# Antibody mutations against a secretion system C-terminal sorting domain-containing protein

The target, from unclassified Ignavibacteria: MNLTKNTDTNHLVPTEFYLCQNYPNPFNEKTIIKFCVAYKTKVKLEVFNSEGKMIKTLLDEEKEAGTYEVNWNIKNLPKGDYFYQLKAGNFISRKKLTIIK

The starting antibody Fv, with each chain numbered sequentially: VH: EVQLVESGGGLVQPGGSLRLSCAASGFTLSNYYIHWVRQAPGKGLEWVGWIDLSDGSTNYADSVKGRFTISADTSKNTAYLQMNSLRAEDTAVYYCAREPLPDERTGFWLPLLDYWGQGTLVTVSS VL: DIQMTQSPSSLSASVGDRVTITCRASQDIYSLLAWYQQKPGKAPKLLIYSASKLQSGVPSRFSGSGSGTDFTLTISSLQPEDFATYYCQQDLGNIVTFGQGTKVEIK

Folding the sequences together gives this model.
């Protein structure tokens, strides 16, 4: 993940899109998904089960350039592997997360 | 019946341009990615790029980035590949293939190109 | 970019043989792998998705296995219509890559 300092606000602004591995992982109740947006665009963050069915939309909105976190509290989901996908403009990235218990 | 039909291939000189069409029938493009995949004579498959018909976003292989543009006309249910600054190494059969958007499928597959067209040959030669 | 390396590049086999083709990814792609069959002069046809799931209409003699970086396509009893070139494919993110192909020929 590459960051460039924003001279107007003295904050770091990413130069690249990036999807982080969720933490904690594996997890049983709560996890955090972090991502970077390089320029203003529509951002969608979706979760799929191991069969590819969408089970949750965690985020679906326009975002300015920046670094973001999404807190996800699961409720009544089976243990096992899931995939999460970030689509931000033409950037797509997928990672696996694992629910225990 | 789901069908994809490519057209517009032919012979072109290096540095030239060509526009390929991918006409879809039996489904509405707006619920899919459309991919372009090419195959040089006697060679393997090489991904060229995709368009997400739900929002118009595109992405390209590095080998074609800046030279090729994927677009679509949803009123004609047709996707296009505009190829500029063509080179001899762009000689190939060009396929279009579809991938269902995640919310329209029973599975999670970006590797899932479930229907392909028959291909159209592009020859770049002086 | 994620490289996909297939092995072998070609093989010769007889009808009834068990055929095994491998695909190795240069990094972890989880189970996000598909297998395609292509006959001469034809478009590729999807066989296996998510590493191990059979596409509708594909004969049960085809099976896929593996996760992470190492994947296998198996034909349990080769039939005359199975002589073709096979490709693996990954799409973990922005780009799609295919293996270089494995040609299965009649012995």
């Amino acid at each position: 993940m590459n960051l460039t300092k924003n001279t107007d606000t003295n904050h770091l602004v990413p130069t690249e899109f990036y999807l982080c591995q969720n933490y904690p992982n594996p997890f049983n109740e709560k996890t955090i998904i972090k991502f970077c947006v390089a320029y203003k665009t529509k951002v969608k963050l979706e979760v799929f089960n191991s069969e590819g069915k969408m089970i949750k939309t965690l985020l679906d909105e326009e975002k300015e350039a920046g670094t973001y976190e999404v807190n996800w509290n699961i409720k009544n989901l089976p243990k096992g592997d899931y995939f999460y996908q970030l689509k931000a403009g033409n950037f797509i990235s997928r990672k696996k997360l694992t629910i225990i218990k | 019946e789901v069908q994809l039909v490519e057209s517009g291939g032919g012979l072109v000189q290096p540095g030239g341009s060509l526009r390929l069409s991918c006409a879809a029938s039996g489904f509405t493009l707006s619920n899919y990615y459309i991919h372009w995949v090419r195959q040089a004579p006697g060679k393997g498959l090489e991904w060229v790029g995709w368009i997400d018909l739900s929002d118009g976003s595109t992405n390209y292989a590095d080998s074609v980035k800046g030279r090729f543009t994927i677009s679509a006309d949803t009123s004609k249910n047709t996707a296009y590949l505009q190829m500029n600054s063509l080179r001899a190494e762009d000689t190939a059969v060009y396929y279009c293939a579809r991938e269902p958007l995640p919310d329209e499928r029973t599975g999670f597959w970006l590797p899932l190109l479930d229907y392909w067209g028959q291909g159209t040959l592009v020859t770049v030669s002086s | 970019d994620i490289q996909m390396t297939q092995s072998p590049s070609s093989l010769s086999a007889s009808v009834g043989d068990r055929v095994t083709i491998t695909c190795r990814a240069s990094q972890d792609i989880y189970s996000l792998l598909a297998w395609y069959q292509q006959k001469p002069g034809k478009a590729p046809k999807l066989l296996i998705y998510s590493a191990s799931k059979l596409q509708s209409g594909v004969p049960s003699r085809f099976s896929g296995s593996g996760s992470g970086t190492d994947f296998t396509l198996t034909i349990s009893s080769l039939q005359p219509e199975d002589f073709a070139t096979y490709y693996c494919q990954q799409d973990l993110g922005n780009i799609v890559t295919f293996g270089q192909g494995t040609k299965v020929e009649i012995k």

All structures and outcomes here are computed predictions, untested by experiment.

## Step 1: heavy S57I + heavy F108Y

Heavy Ser57 hydrogen-bonds to target Lys87 and touches Asn90, while heavy Phe108 rests on target Gly52. Is changing both predicted to help or hurt binding relative to the template, the best design so far?

Neither, and the template stays. Ile57 keeps the Asn90 contact without the hydrogen bond, and Tyr108 only grazes target residues 51–54. The two effects cannot be separated.

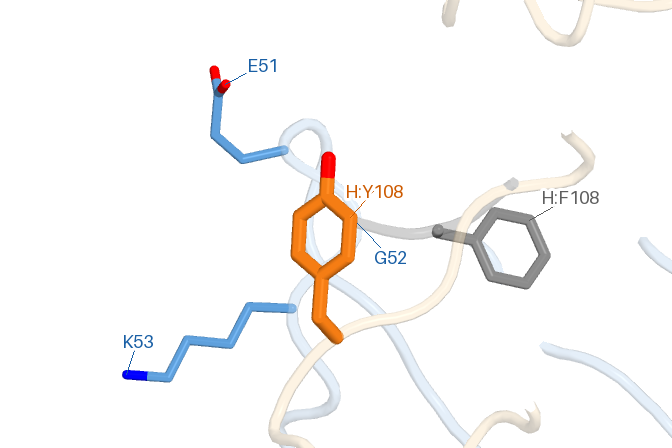
Heavy F108Y near Glu51, Gly52 and Lys53, with the old side chain gray, the new one orange and target residues blue. Each close-up shows one of several predicted models, with close polar atoms joined by dashes; only those that persist from model to model count as bonds in the text.

## Step 2: heavy W50Y + light D91T

Heavy Trp50 lies against target Asn90 and Ile92. Light Asp91 holds target Arg94 through a salt bridge and a backbone hydrogen bond. How does this pair of mutations affect the predicted favourability of binding?

It drops sharply, and no reliable pose emerges. A smaller ring may cover Ile92 poorly, or branched threonine may distort its loop; either mutation could be responsible.

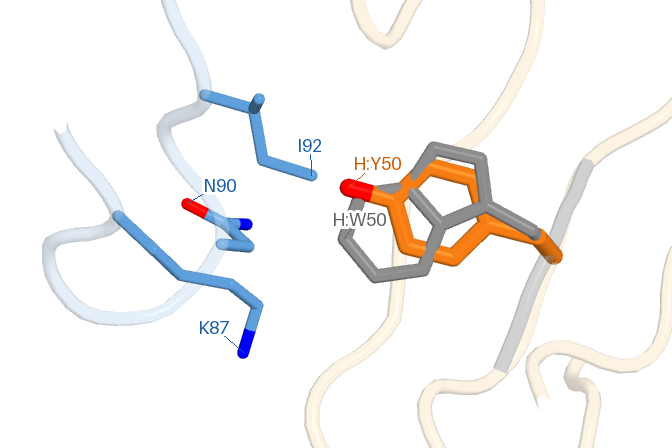
Heavy W50Y overlaid on the template's pose, with target Lys87, Asn90 and Ile92.

## Step 3: heavy F108Y + light N94T

Heavy Phe108 touches target Gly52, while light Asn94 touches target Phe91 and hydrogen-bonds twice to the Ile92 backbone. Do these mutations compromise predicted binding?

No, they improve it and both enter the template. Tyr108 contacts Gly52 and Lys53, and Thr94 keeps both hydrogen bonds while leaving Phe91. Heavy Asn59 also bonds to the target's Asn90 backbone. Neither mutation can be credited alone.

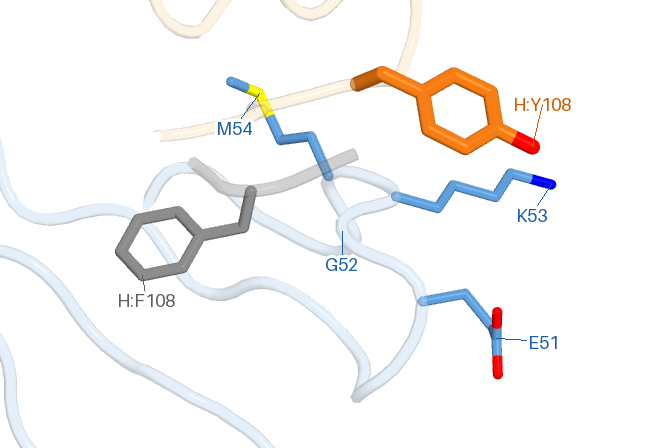
Heavy F108Y beside target Glu51, Gly52, Lys53 and Met54.

## Step 4: light G93F

Light Gly93, in CDR-L3, skims target Ile92, Ser93 and Arg94. Does phenylalanine help or hurt modelled binding?

It hurts badly. Phe93 presses on Arg94, and heavy CDR-H3 gains contacts, but heavy Tyr33 loses target Ile92, and heavy Trp50 and Ser57 lose Asn90. The ring probably shifts the antibody out of position.

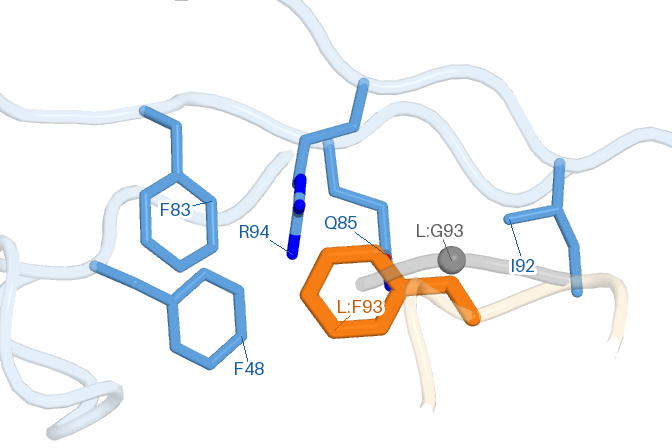
Light G93F with target Phe48, Phe83, Gln85, Ile92 and Arg94.

## Step 5: light S31R

Light Ser31, in CDR-L1, just reaches target Phe83. What does arginine do to the expected favourability of binding?

It goes down. Arg31 touches target Ser50 but forms no salt bridge with neighbouring Glu51, so the long, charged side chain may cost more to accommodate than it returns.

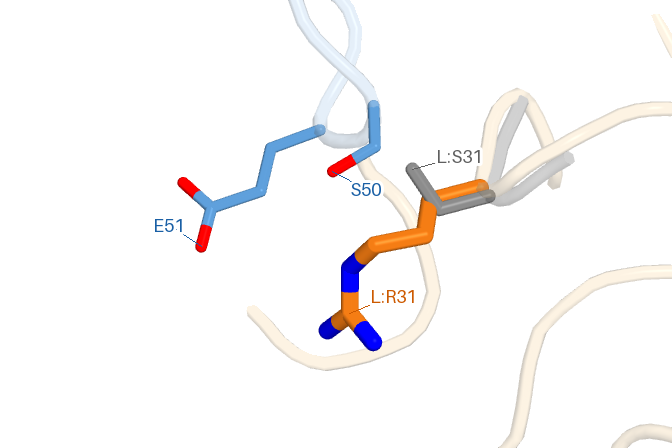
Light S31R near target Ser50 and Glu51.

## Step 6: heavy D55K

Heavy Asp55, in CDR-H2, forms a salt bridge with target Lys87. Does lysine compromise predicted binding?

Yes, severely, leaving no trustworthy pose. Reversing the charge probably turns attraction to Lys87 into repulsion.

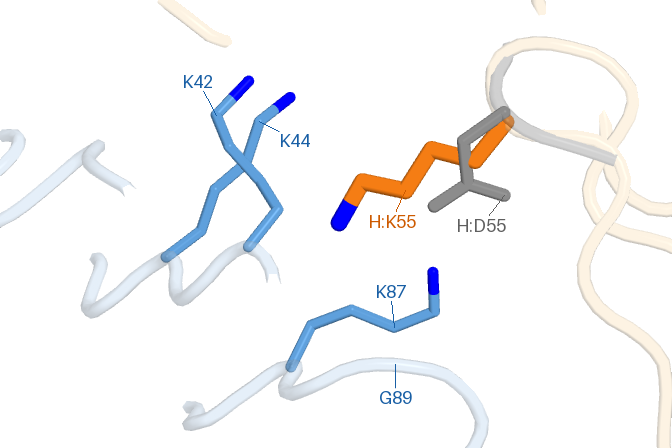
Heavy D55K overlaid on the template's pose, with target Lys42, Lys44, Lys87 and Gly89.

## Step 7: heavy D52T

Heavy Asp52 also pairs with target Lys87. Is threonine expected to help or hurt binding?

It hurts greatly, and the antibody cannot be placed with confidence. Threonine is polar but uncharged, which suggests that Asp55 alone cannot anchor this lysine.

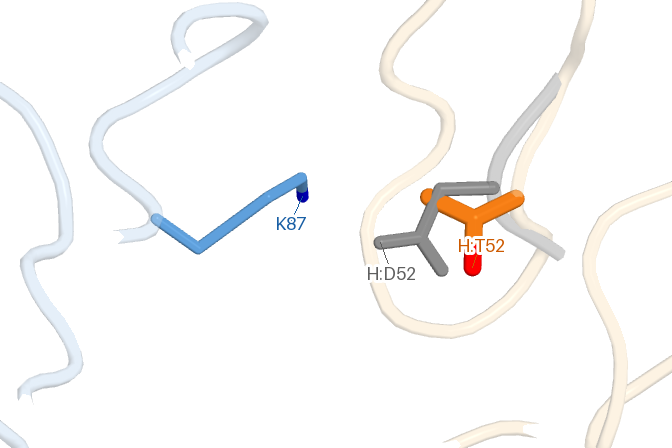
Heavy D52T overlaid on the template's pose beside target Lys87.

## Step 8: light T94S

Light Thr94 makes two hydrogen bonds to the target's Ile92 backbone. How does serine affect the computed favourability of binding?

It goes up, and Ser94 joins the template. Serine keeps both bonds and adds one to the target's Asn90 backbone, although heavy Ser57 and Asn59 lose their Asn90 interactions. Without threonine's methyl group, the hydroxyl may orient more freely.

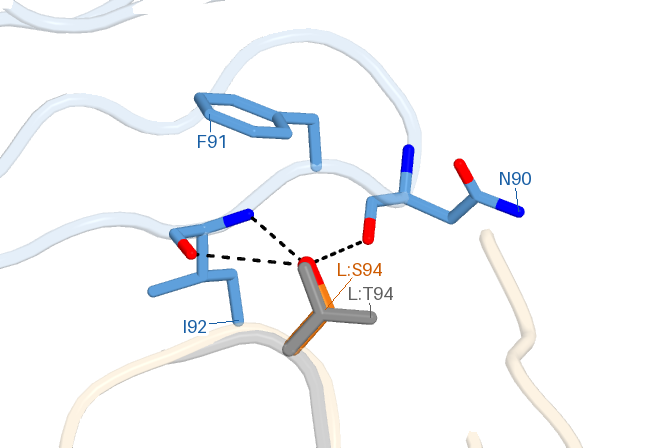
Light T94S with target Asn90, Phe91 and Ile92.

## Step 9: heavy W109Y

Heavy Trp109, in CDR-H3, lies against target Phe48, Gln85 and Arg94, with a main-chain hydrogen bond to Gly52. Does tyrosine compromise modelled binding?

No, it roughly matches the template, which is retained. Yet Tyr109 merely brushes Gly52. The contacts do not explain why that loss is tolerated.

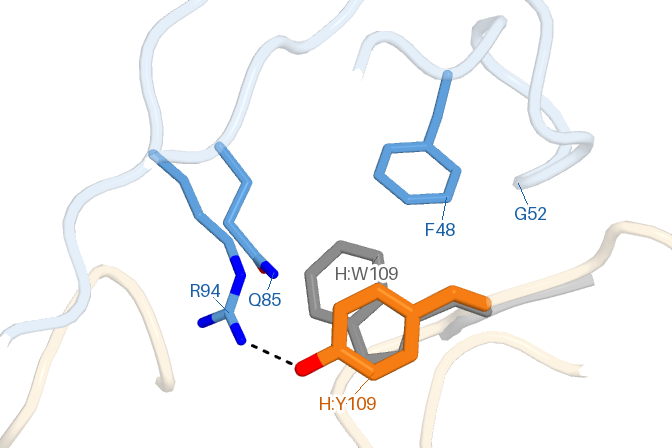
Heavy W109Y with target Phe48, Gly52, Gln85 and Arg94.

## Step 10: light L92E

Light Leu92 rests on target Arg94, and their backbones share a hydrogen bond. Does glutamate help or hurt predicted binding?

It hurts. Glu92 forms no salt bridge and loses both interactions. Despite gains elsewhere, contacts with target Ile92, Lys95 and the Asn90 backbone also disappear. Leucine's nonpolar side chain probably seats the loop against arginine better than an opposite charge does.

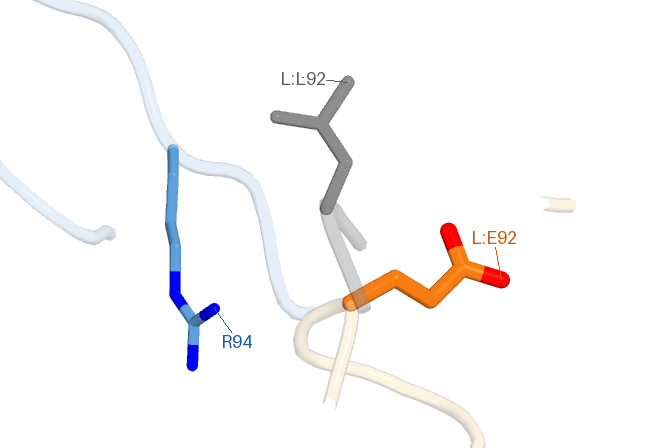
Light L92E beside target Arg94.

## Step 11: light G93F

Light Gly93 still skims target residues 92–94, now with Ser94 as its neighbour. How does phenylalanine affect the expected favourability of binding in this setting?

It falls steeply. Phe93 hardly reaches Arg94, and light Leu92 loses its backbone bond to that residue. As in step 4, the loop seems to need glycine's small size or conformational freedom.

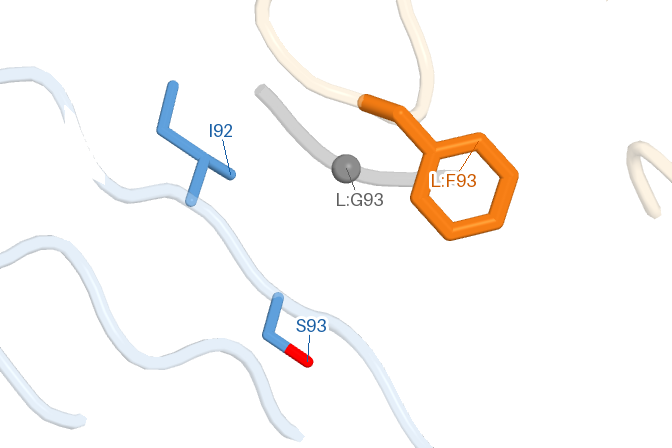
Light G93F near target Ile92 and Ser93.

## Step 12: heavy S57G

Heavy Ser57 hydrogen-bonds to target Lys87. Does glycine compromise computed binding?

Yes, markedly. Gly57 loses the bond and only grazes target Asn90. Isoleucine also lost that bond in step 1, alongside F108Y, without an overall penalty, so the trouble may be a looser CDR-H2 loop or the absence of any side chain.

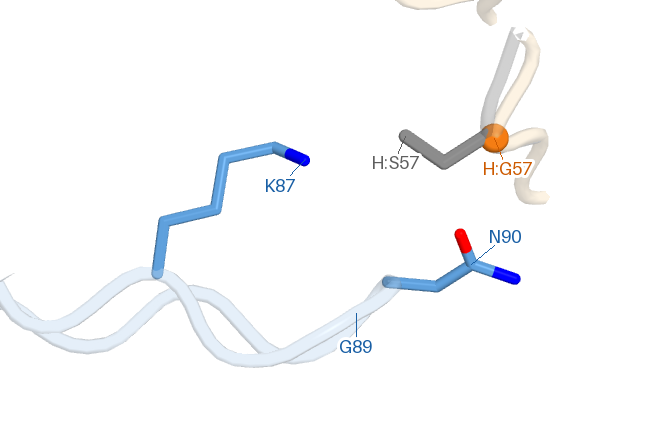
Heavy S57G with target Lys87, Gly89 and Asn90.

## Step 13: light D91Q

Light Asp91 makes a salt bridge and a backbone hydrogen bond with target Arg94. Is glutamine predicted to help or hurt binding?

It helps, and Gln91 enters the template. The backbone bond survives without the salt bridge. Heavy Asn59 regains its bond to target Asn90, while heavy Thr58 loses its own and light Leu32 leaves target Phe83. A neutral amide may be cheaper to bury than a carboxylate, though the contacts alone do not settle this.

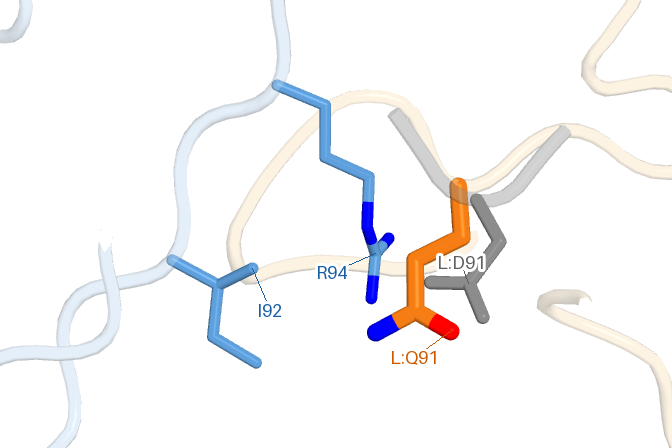
Light D91Q with target Ile92 and Arg94.

## Step 14: light K53Y

Light Lys53, in CDR-L2, lies against target Glu51 and forms a salt bridge with it. What does tyrosine do to the modelled favourability of binding?

It is essentially unaffected, so Lys53 stays. Tyr53 still touches Glu51, light Ser50 bonds to the Glu51 backbone, and contacts appear with target Met54 and Phe83. These may offset the lost charge pair.

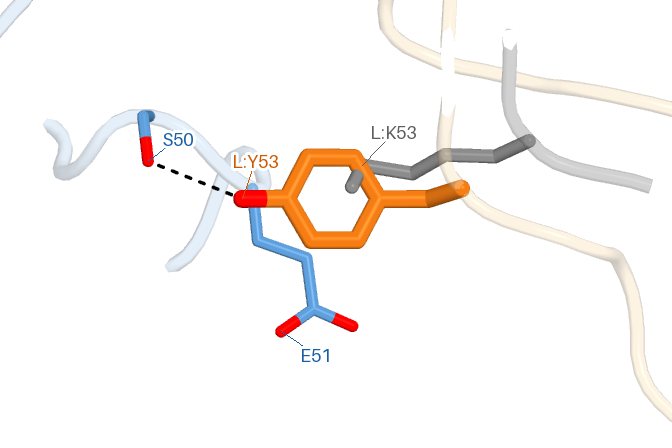
Light K53Y beside target Ser50 and Glu51.

## Step 15: heavy E104I

Heavy Glu104, in CDR-H3, touches target Met54. Does isoleucine compromise predicted binding?

Yes, heavily, with no dependable pose. The Met54 contact does not explain this. Glutamate's charge may suit the nearby target Lys53 and Lys56, or branched isoleucine may reshape the loop.

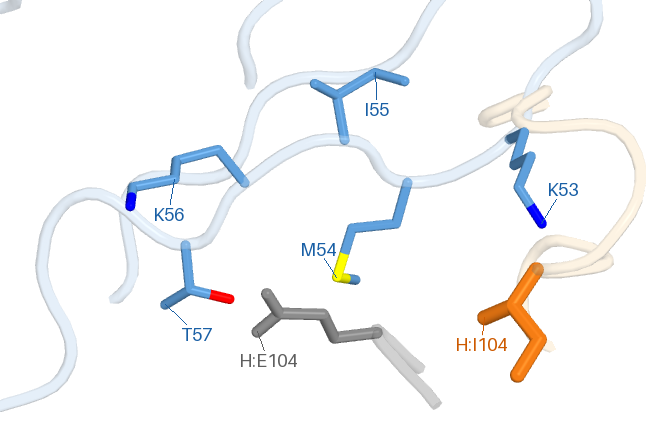
Heavy E104I overlaid on the template's pose, with target Lys53, Met54, Ile55, Lys56 and Thr57.

## What the target wants from a binder

The best design comes from step 13 and carries heavy F108Y + light D91Q + light N94S. It has a confidently modelled interface and is predicted to bind far better than the start.

Its sequence: VH: EVQLVESGGGLVQPGGSLRLSCAASGFTLSNYYIHWVRQAPGKGLEWVGWIDLSDGSTNYADSVKGRFTISADTSKNTAYLQMNSLRAEDTAVYYCAREPLPDERTGYWLPLLDYWGQGTLVTVSS VL: DIQMTQSPSSLSASVGDRVTITCRASQDIYSLLAWYQQKPGKAPKLLIYSASKLQSGVPSRFSGSGSGTDFTLTISSLQPEDFATYYCQQQLGSIVTFGQGTKVEIK

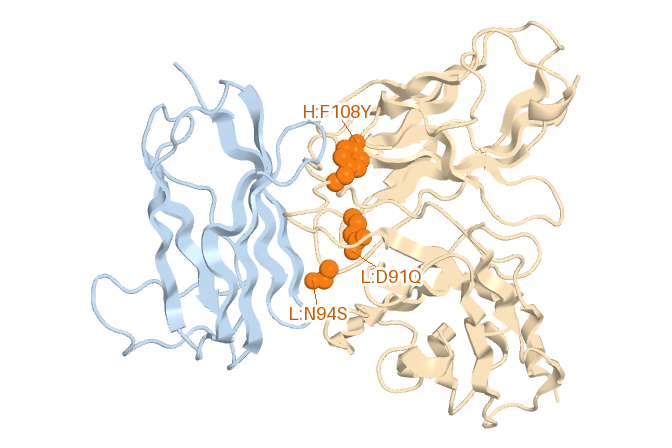
The final complex, with the target pale blue, the binder pale orange and side chains that differ from the start as orange spheres.

The predictions favour acidic residues at both heavy 52 and 55 to hold target Lys87, supported by serine at heavy 57. Along target residues 90–94, they favour backbone hydrogen bonding from CDR-L3, with neutral glutamine at light 91, nonpolar leucine at 92, glycine at 93 and a small serine at 94.

Aromatic side chains supply much of the surrounding contact: heavy Tyr33 and Trp50 cover target Ile92, and light Tyr30 meets target Phe83, Lys95 and Lys96. None of these was tested alone. Heavy 109 and light 53 each tolerate tyrosine, and heavy 104 is best left as glutamate.

The models argue against removing either acid beside Lys87, and against bulk at light 93, glycine at heavy 57, isoleucine at heavy 104, arginine at light 31 and glutamate at light 92. Charge pairing needs judging site by site: it appears crucial at target Lys87 but dispensable at Arg94 and Glu51.